Designing an antibody Fv against a Lachnospiraceae thioredoxin-like protein

The site on this thioredoxin-like protein from Lachnospiraceae poses a problem of mixed chemistry. It combines an acidic helix, hydrophobic side chains, and a polar turn between strands with exposed backbone. An antibody must cover the greasy parts while compensating any polar groups it strips of water.

Target sequence: MQVTLIVLFAHWCPKCNMMMPVVDEIEEVYKEQLEVVRIDIEKETEIAKDYSIQIVPTFVIMKQGNEVMRMAGIIGEEILKKRIETVIGK

Starting Fv: VH: EVQLLESGGGLVQPGGSLRLSCAASGFTIRRYNMNWVRQAPGKGLEWVSSINEFTDTTYYADSLKGRFTISRDNSKNTLYLQMNSLRAEDTAVYYCARLNFSRKSIWGQGTLVTVSS VL: QSVLTQPPSASGTPGQRVTISCTGTSSNIGDDNPVSWYQQLPGTAPKLLIYGDSNRASGVPNRFSGSKSGTSASLAISGLRSEDFADYYCGTIDDSSDSTVFGGGTRLEIK

Co-folded model of the target and the binder:
Amino acid sequence: MQVTLIVLFAHWCPKCNMMMPVVDEIEEVYKEQLEVVRIDIEKETEIAKDYSIQIVPTFVIMKQGNEVMRMAGIIGEEILKKRIETVIGK
Amino acid sequence: EVQLLESGGGLVQPGGSLRLSCAASGFTIRRYNMNWVRQAPGKGLEWVSSINEFTDTTYYADSLKGRFTISRDNSKNTLYLQMNSLRAEDTAVYYCARLNFSRKSIWGQGTLVTVSS
Amino acid sequence: QSVLTQPPSASGTPGQRVTISCTGTSSNIGDDNPVSWYQQLPGTAPKLLIYGDSNRASGVPNRFSGSKSGTSASLAISGLRSEDFADYYCGTIDDSSDSTVFGGGTRLEIK
């Protein structure tokens, strides 16, 4: 089963910059089970609208192309890891 | 206006092949989970196949694996279903659909495939 | 779509409320996977009514509502009207088969 973490961000966003090291760590830790997709909402405005993005960063966990969970703003690394692990079926 | 338009249906003999097309307008199919769903006469909806947005991972109903292949051509904004080794039980209206159970869905009007001698 | 069970039919009189159930398993609705509901009028393609368990699609009147609890989802239609005569389908993803699944459909009769 493929699980995808979508990170919606903007380059001007300080909270996004703070979270990218956490995202990088998660990508490395879960590289066998998780695909990470980073989407710049200024370049992908249609996707930002369709996902109803109101703030950045927004984290969307997808299972087989369907959103099953979302979080926004500054998220602790351990909280984000636990949410991911719930979806990948640990 | 967001639209999906299927084509390529018709009458085919058992064992034959068909390729269905679905032209999308008003949105870019590359960005969406695209699906084929079929409906036999007088029966319910049966999911056939999907292709994931972003990753292009493909999924198929177990009963159809090995016979059908979903693909897309992003330069033509078109989704395809290659159907091989067709059987009478594959007779159905085939819908192209942009499905997301957390978000909005869009359906085409369908194309009829009849598999008969 | 063997895993999502809907009653094959339901009925009501104009003005009444009817509910249509969609019973799944722990590998789909019970894993909190999102559920959508579709209306199919005779001779037409399916049309989205409800997505994400309870969100109404654009143009869908508020007399249509969706809910989810445990392994089941429900579509409620209040203030029944003759134009509500249609087939109704639930849909979600199933983790155990890595597939999309639909319920068998419910034919709603207005008497």

The structures and every effect on binding are computed from a model's assessment of the interface, not measured. Numbering is sequential along each chain. Antibody residues carry VH or VL, and unprefixed residues are the target's. Each candidate is built on and compared with the baseline, the best design so far.

We begin with VH T55K/VL D95E, which leaves predicted binding about the same. VH Lys55 rests against Glu35 as the threonine does, and VL Glu95 preserves the Met1 contact and the salt bridge to Lys63. With those roles unchanged, and new hydrogen bonds elsewhere bringing no clear gain, the starting design remains the baseline.

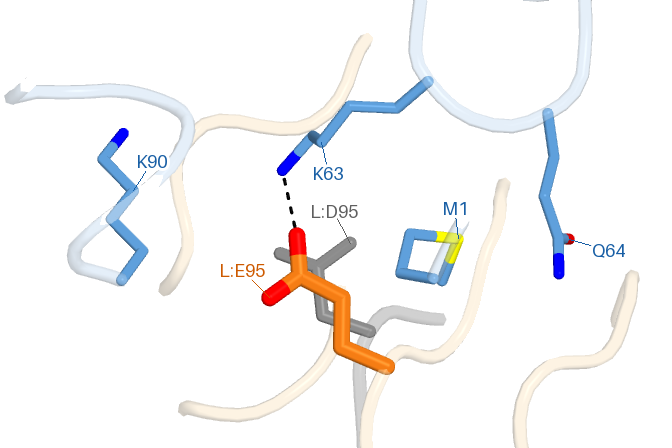
VL D95E with Met1, Lys63, Gln64 and Lys90; in close-ups the old side chain is gray, the new one orange and target residues blue. The close-ups each come from a single predicted structure, whose polar contacts are dashed; a bond that most other predictions lack is treated as absent in the text.

VH N52E is predicted to bind much more tightly. The asparagine only grazes Gln64 and Gly65, whereas glutamate settles against them and hydrogen-bonds to Thr4 and the Gly65 backbone. VH Asn33 also gains a bond to that backbone, and VH Glu53 one to Tyr51. The extra reach probably helps seat the antibody on the turn, and this becomes the baseline.

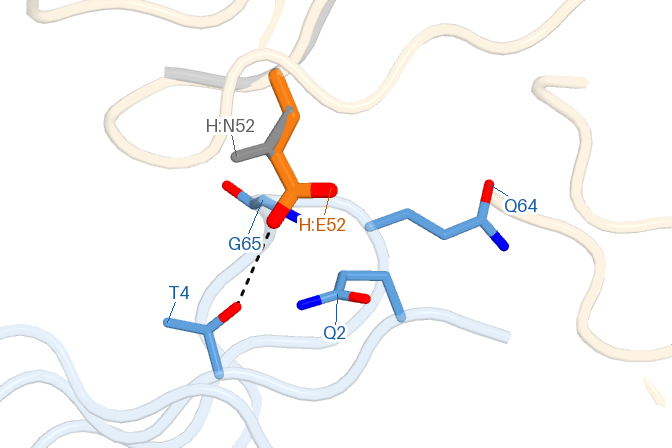
VH N52E with Gln2, Thr4, Gln64 and Gly65.

With VH Y59K, the ranking hardly moves. The ring's contact with Gln64 goes, and lysine merely brushes Gln2. Elsewhere, VH Glu52 loses its bond to Thr4 while VH Arg103 gains a salt bridge to Asp50. The tyrosine seems dispensable, but the mutation is not kept.

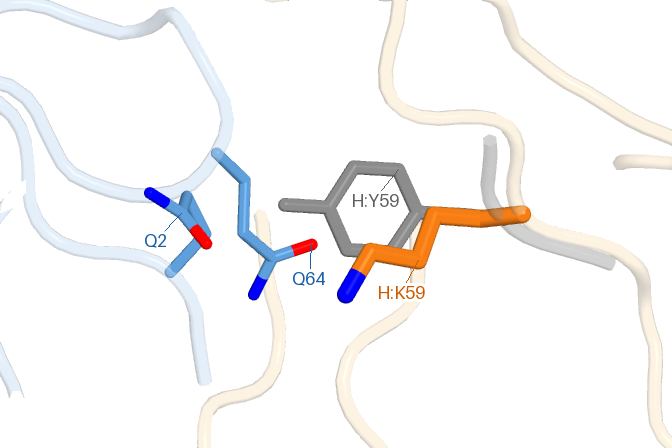
VH Y59K with Gln2 and Gln64.

VH R31H/R103Y ranks lower. VH His31 hydrogen-bonds to Glu44 and Asp50 in place of arginine's salt bridge to Glu44, while VH Tyr103 gives up the contact with Tyr51 and finds no steady partner. Removing two positive charges near an acidic surface may be the cost, though the mutations cannot be separated.

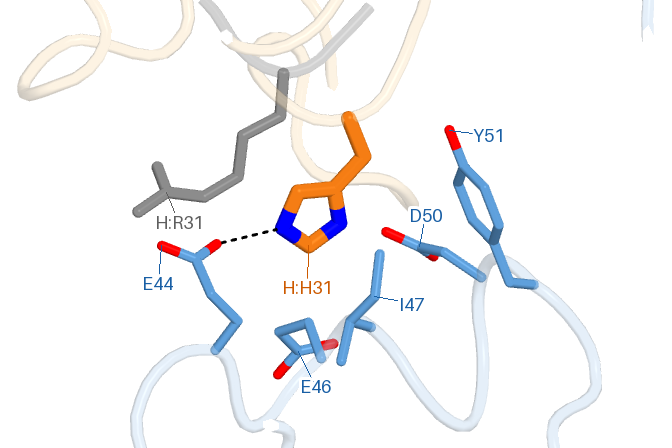
VH R31H with Glu44, Glu46, Ile47, Asp50 and Tyr51.

Predicted binding is much weaker for VH T55S. Serine nearly loses touch with Glu35, and VH Glu52 loses its hydrogen bonds to Thr4 and Gly65. Since lysine keeps the Glu35 contact in the earlier pair, the position seems to need more bulk than serine offers.

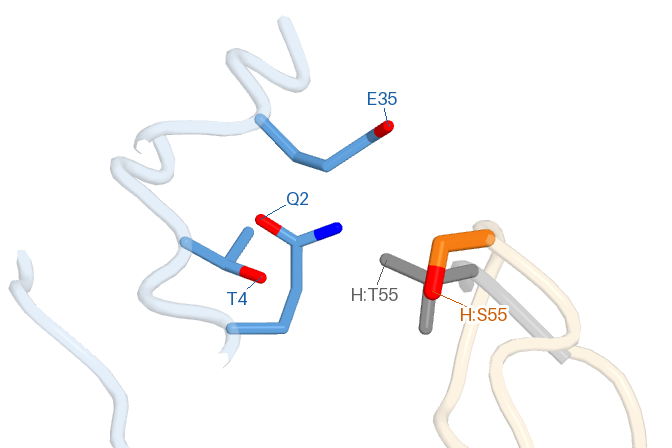
VH T55S with Gln2, Thr4 and Glu35.

VH N100M/VL D31W ranks far lower. In the baseline, VH Asn100 hydrogen-bonds to the Gly65 backbone and VL Asp31 forms a salt bridge with Lys63. Large hydrophobic groups are unlikely substitutes in either role, but the complex is modelled too uncertainly to read their contacts.

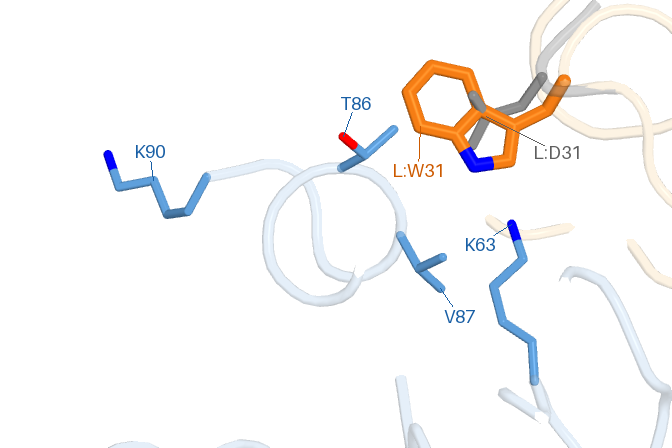
VL D31W with Lys63, Thr86, Val87 and Lys90.

VL D94N/D95F is predicted to bind far more weakly, with no reliable placement on the target. VL Asp94 bonds to Gln64 through its backbone, which asparagine could in principle retain. Losing the salt bridge from VL Asp95 to Lys63 is a possible cause, but so are the added ring and the removal of two neighboring charges.

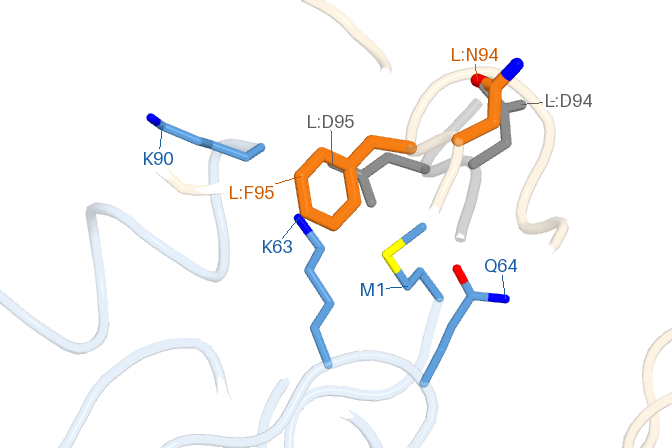
VL D94N/D95F with Met1, Lys63, Gln64 and Lys90.

For VH N100A/VL P34N, predicted binding is much weaker. Alanine cannot make the side-chain hydrogen bond of VH Asn100 to the Gly65 backbone, and VH Asn33 and VH Glu52 lose theirs too. VL position 34 is marginal to the interface either way, although replacing proline could alter its loop.

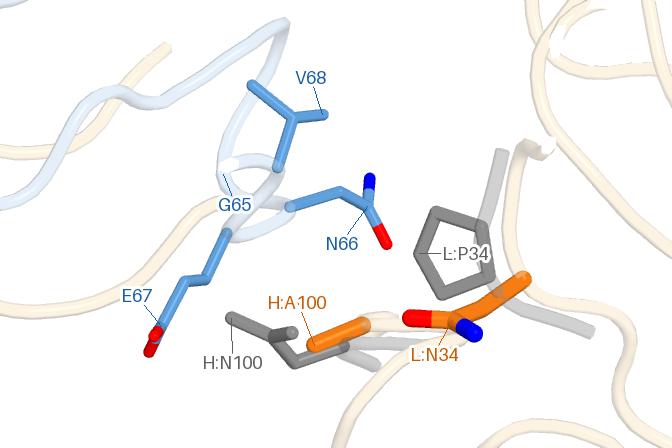
VH N100A/VL P34N with Gly65, Asn66, Glu67 and Val68.

VH Y59H/N100D ranks higher, and both mutations enter the baseline. VH His59 has no steady contact, while VH Asp100 stays against Asn66 and bonds to the backbone of Glu67 instead of Gly65. VH Arg31 adds a salt bridge to Glu46. A short carboxylate suits an exposed backbone amide, so the aspartate is the likelier contributor, though it is not tested alone. VH Glu52 loses its bonds to Thr4 and Gly65, so these are apparently not essential.

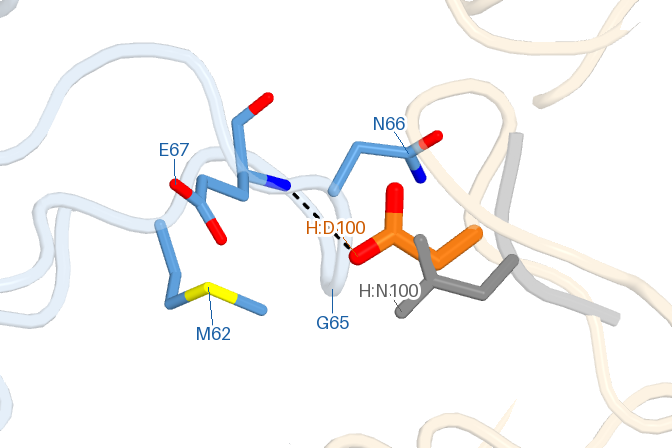
VH N100D with Met62, Gly65, Asn66 and Glu67.

VH R30L/VL N33I weakens predicted binding. The salt bridge from VH Arg30 to Glu44 disappears, as does the hydrogen bond from VL Asn33 to Lys63. Neither aliphatic replacement can engage these charged partners in the same way, and neither finds another lasting contact.

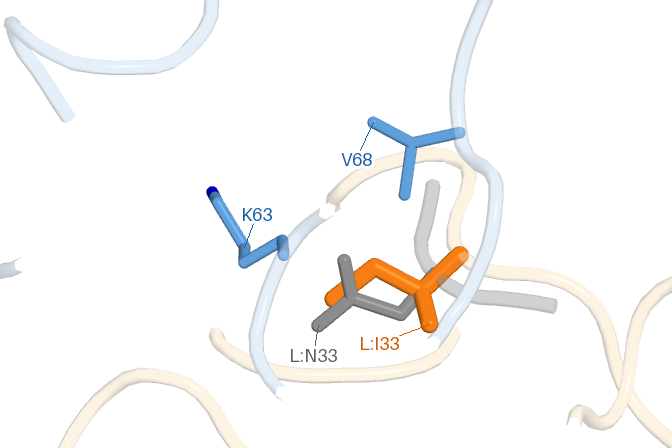
VL N33I with Lys63 and Val68.

The candidate VH R103E/VL I93Q ranks far lower and yields no trustworthy binding geometry. In the baseline, VH Arg103 lies against Tyr51 and pairs with Glu67, despite nearby Arg70, while VL Ile93 covers Lys63, Gln64 and Asn66. Repulsion from Glu67 or the loss of that nonpolar cover could be responsible.

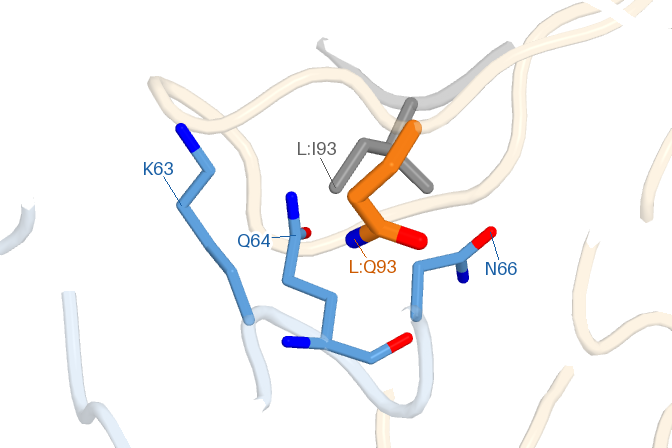
VL I93Q, with the variant laid onto the earlier design's pose, beside Lys63, Gln64 and Asn66.

With VH N33R/VL D98S, predicted binding is far weaker. VH Arg33 keeps the Gly65 contact and adds a bond to the Gln64 backbone, and VL position 98 remains peripheral. VH Arg31 loses its salt bridge to Glu46, but the contacts do not explain so large a drop.

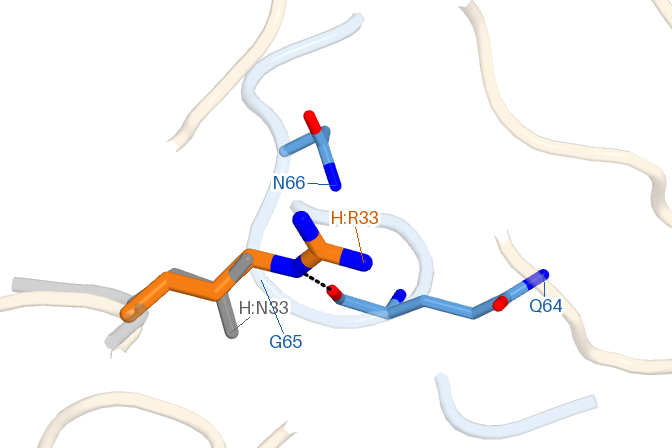
VH N33R with Gln64, Gly65 and Asn66.

VH R31Y/VL D98H is predicted to bind more tightly and becomes the baseline. VH Tyr31 trades arginine's salt bridges for a hydrogen bond to Glu44 and broader contact across Glu44, Glu46, Ile47 and Asp50. VL His98 hydrogen-bonds to Gln2, where aspartate only skims Met1 and Gln64. Either could account for the gain.

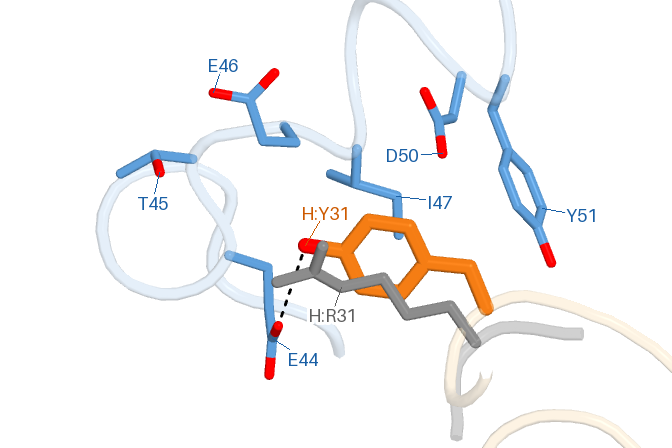
VH R31Y with Glu44, Thr45, Glu46, Ile47, Asp50 and Tyr51.

VH F101D ranks much lower. The phenylalanine's backbone hydrogen bond to Asn66 is lost, along with the bonds from VH Asp100 and VH Ser102 to the Glu67 backbone. The ring may hold this loop in shape in a way that a second consecutive aspartate cannot.

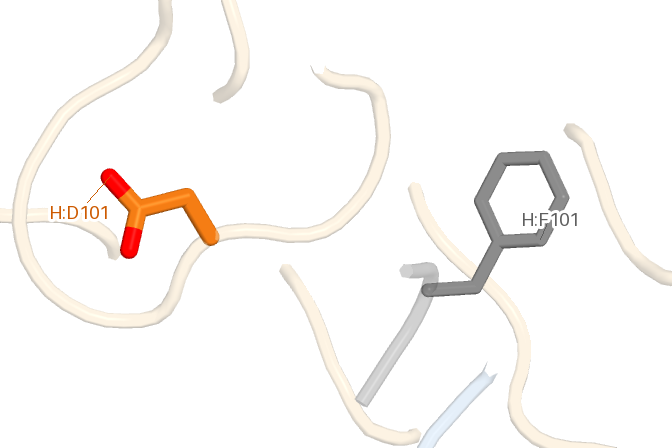
VH F101D, with the old binder laid onto the new pose and no target residue close enough to draw.

Predicted binding is much weaker with VH E53N/R103A. VH position 53 exchanges contact with Met62 for a hydrogen bond to Tyr51, and VH Ala103 makes no steady contact. Removing arginine should ease repulsion from Arg70, so the contacts leave the size of this loss unexplained.

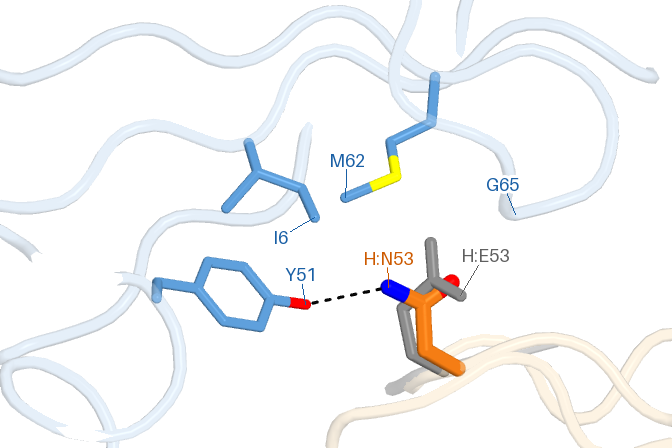
VH E53N with Ile6, Tyr51, Met62 and Gly65.

VH F27M/F101W ranks far below the baseline. VH Trp101 touches and hydrogen-bonds to Asn66, and VH Met27 just reaches Asp50, where the phenylalanine has no steady partner. Nothing here explains the drop, although either mutation might disturb the shape of its loop.

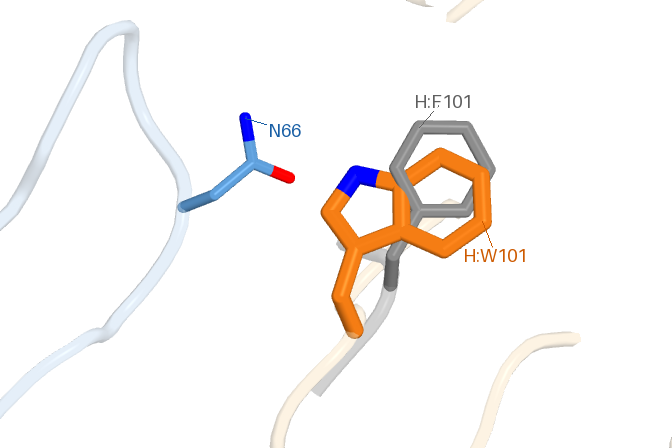
VH F101W with Asn66.

VL D95T/S99T leaves predicted binding essentially unchanged and is not kept. VL Thr95 touches Lys63 without the salt bridge, and VL Thr99 retains the backbone bond to Gln64. That salt bridge thus appears expendable here, perhaps because VL Asp31 still pairs with Lys63 and adds a backbone hydrogen bond to it.

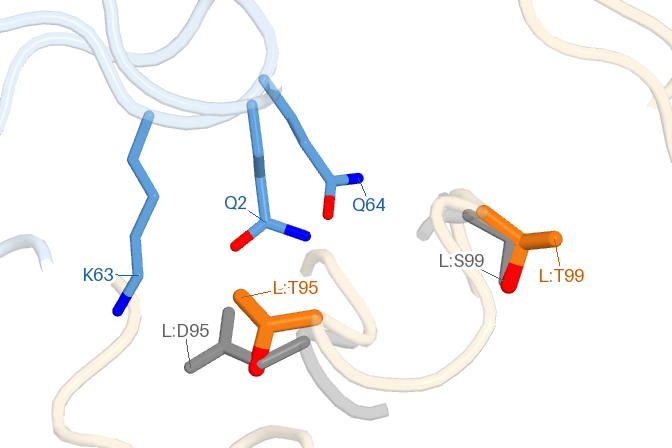
VL D95T/S99T with Gln2, Lys63 and Gln64.

VH Y31R/VL A57P is predicted to bind more weakly. VH Arg31 forms salt bridges with Glu44 and Asp50 but lacks the ring's broad contact, and VH Ser102 loses its bond to the Glu67 backbone. VL position 57 has no steady target contact either way, which points to tyrosine suiting this helix better, though an indirect effect of proline remains possible.

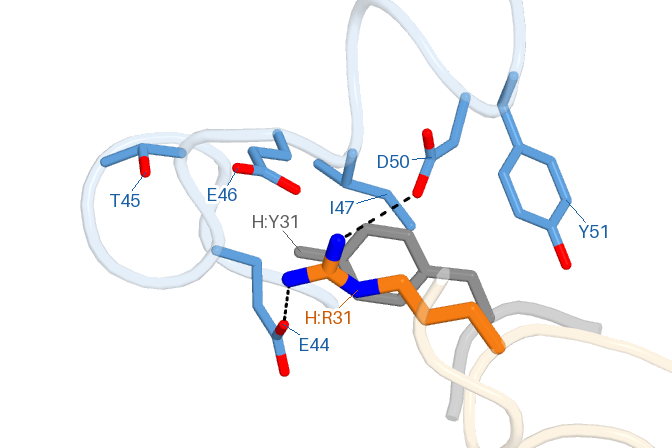
VH Y31R with Glu44, Thr45, Glu46, Ile47, Asp50 and Tyr51.

The best design overall carries VH R31Y/N52E/Y59H/N100D and VL D98H. It ranks far above the start, and its interface is predicted with confidence.

Final Fv: VH: EVQLLESGGGLVQPGGSLRLSCAASGFTIRYYNMNWVRQAPGKGLEWVSSIEEFTDTTHYADSLKGRFTISRDNSKNTLYLQMNSLRAEDTAVYYCARLDFSRKSIWGQGTLVTVSS VL: QSVLTQPPSASGTPGQRVTISCTGTSSNIGDDNPVSWYQQLPGTAPKLLIYGDSNRASGVPNRFSGSKSGTSASLAISGLRSEDFADYYCGTIDDSSHSTVFGGGTRLEIK

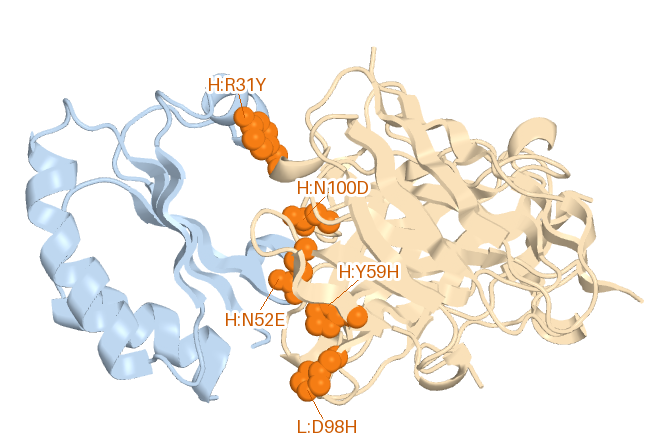
The final complex, with the target pale blue, the antibody pale orange and side chains that differ from the start as orange spheres.

At the acidic helix, the predictions favor aromatic cover with hydrogen bonding from VH Tyr31 and VH Tyr32, flanked by VH Arg30 on Glu44. VH Phe54, never varied, covers hydrophobic Ile6, Val37, Ile39 and Ile47, while VH position 55 needs enough bulk to meet Glu35. Along Gln64 to Glu67, the preferred designs carry VH Glu52, the clearest single gain, and small polar backbone partners in VH Asp100 and VH Ser102, with VH Phe101 between them. Lys63 is met by acidic VL Asp31, polar VL Asn33 and nonpolar VL Ile93, and Gln2 by VL His98.

The predictions disfavor replacing polar partners with hydrophobic groups that cannot bond in their place, trimming VH Thr55 to serine, or putting aspartate at VH position 101. Every candidate that replaces VH Arg103 also ranks lower, though always alongside another mutation. An added salt bridge or hydrogen bond is no guarantee of stronger predicted binding, so judge each mutation together with what happens to its neighbors.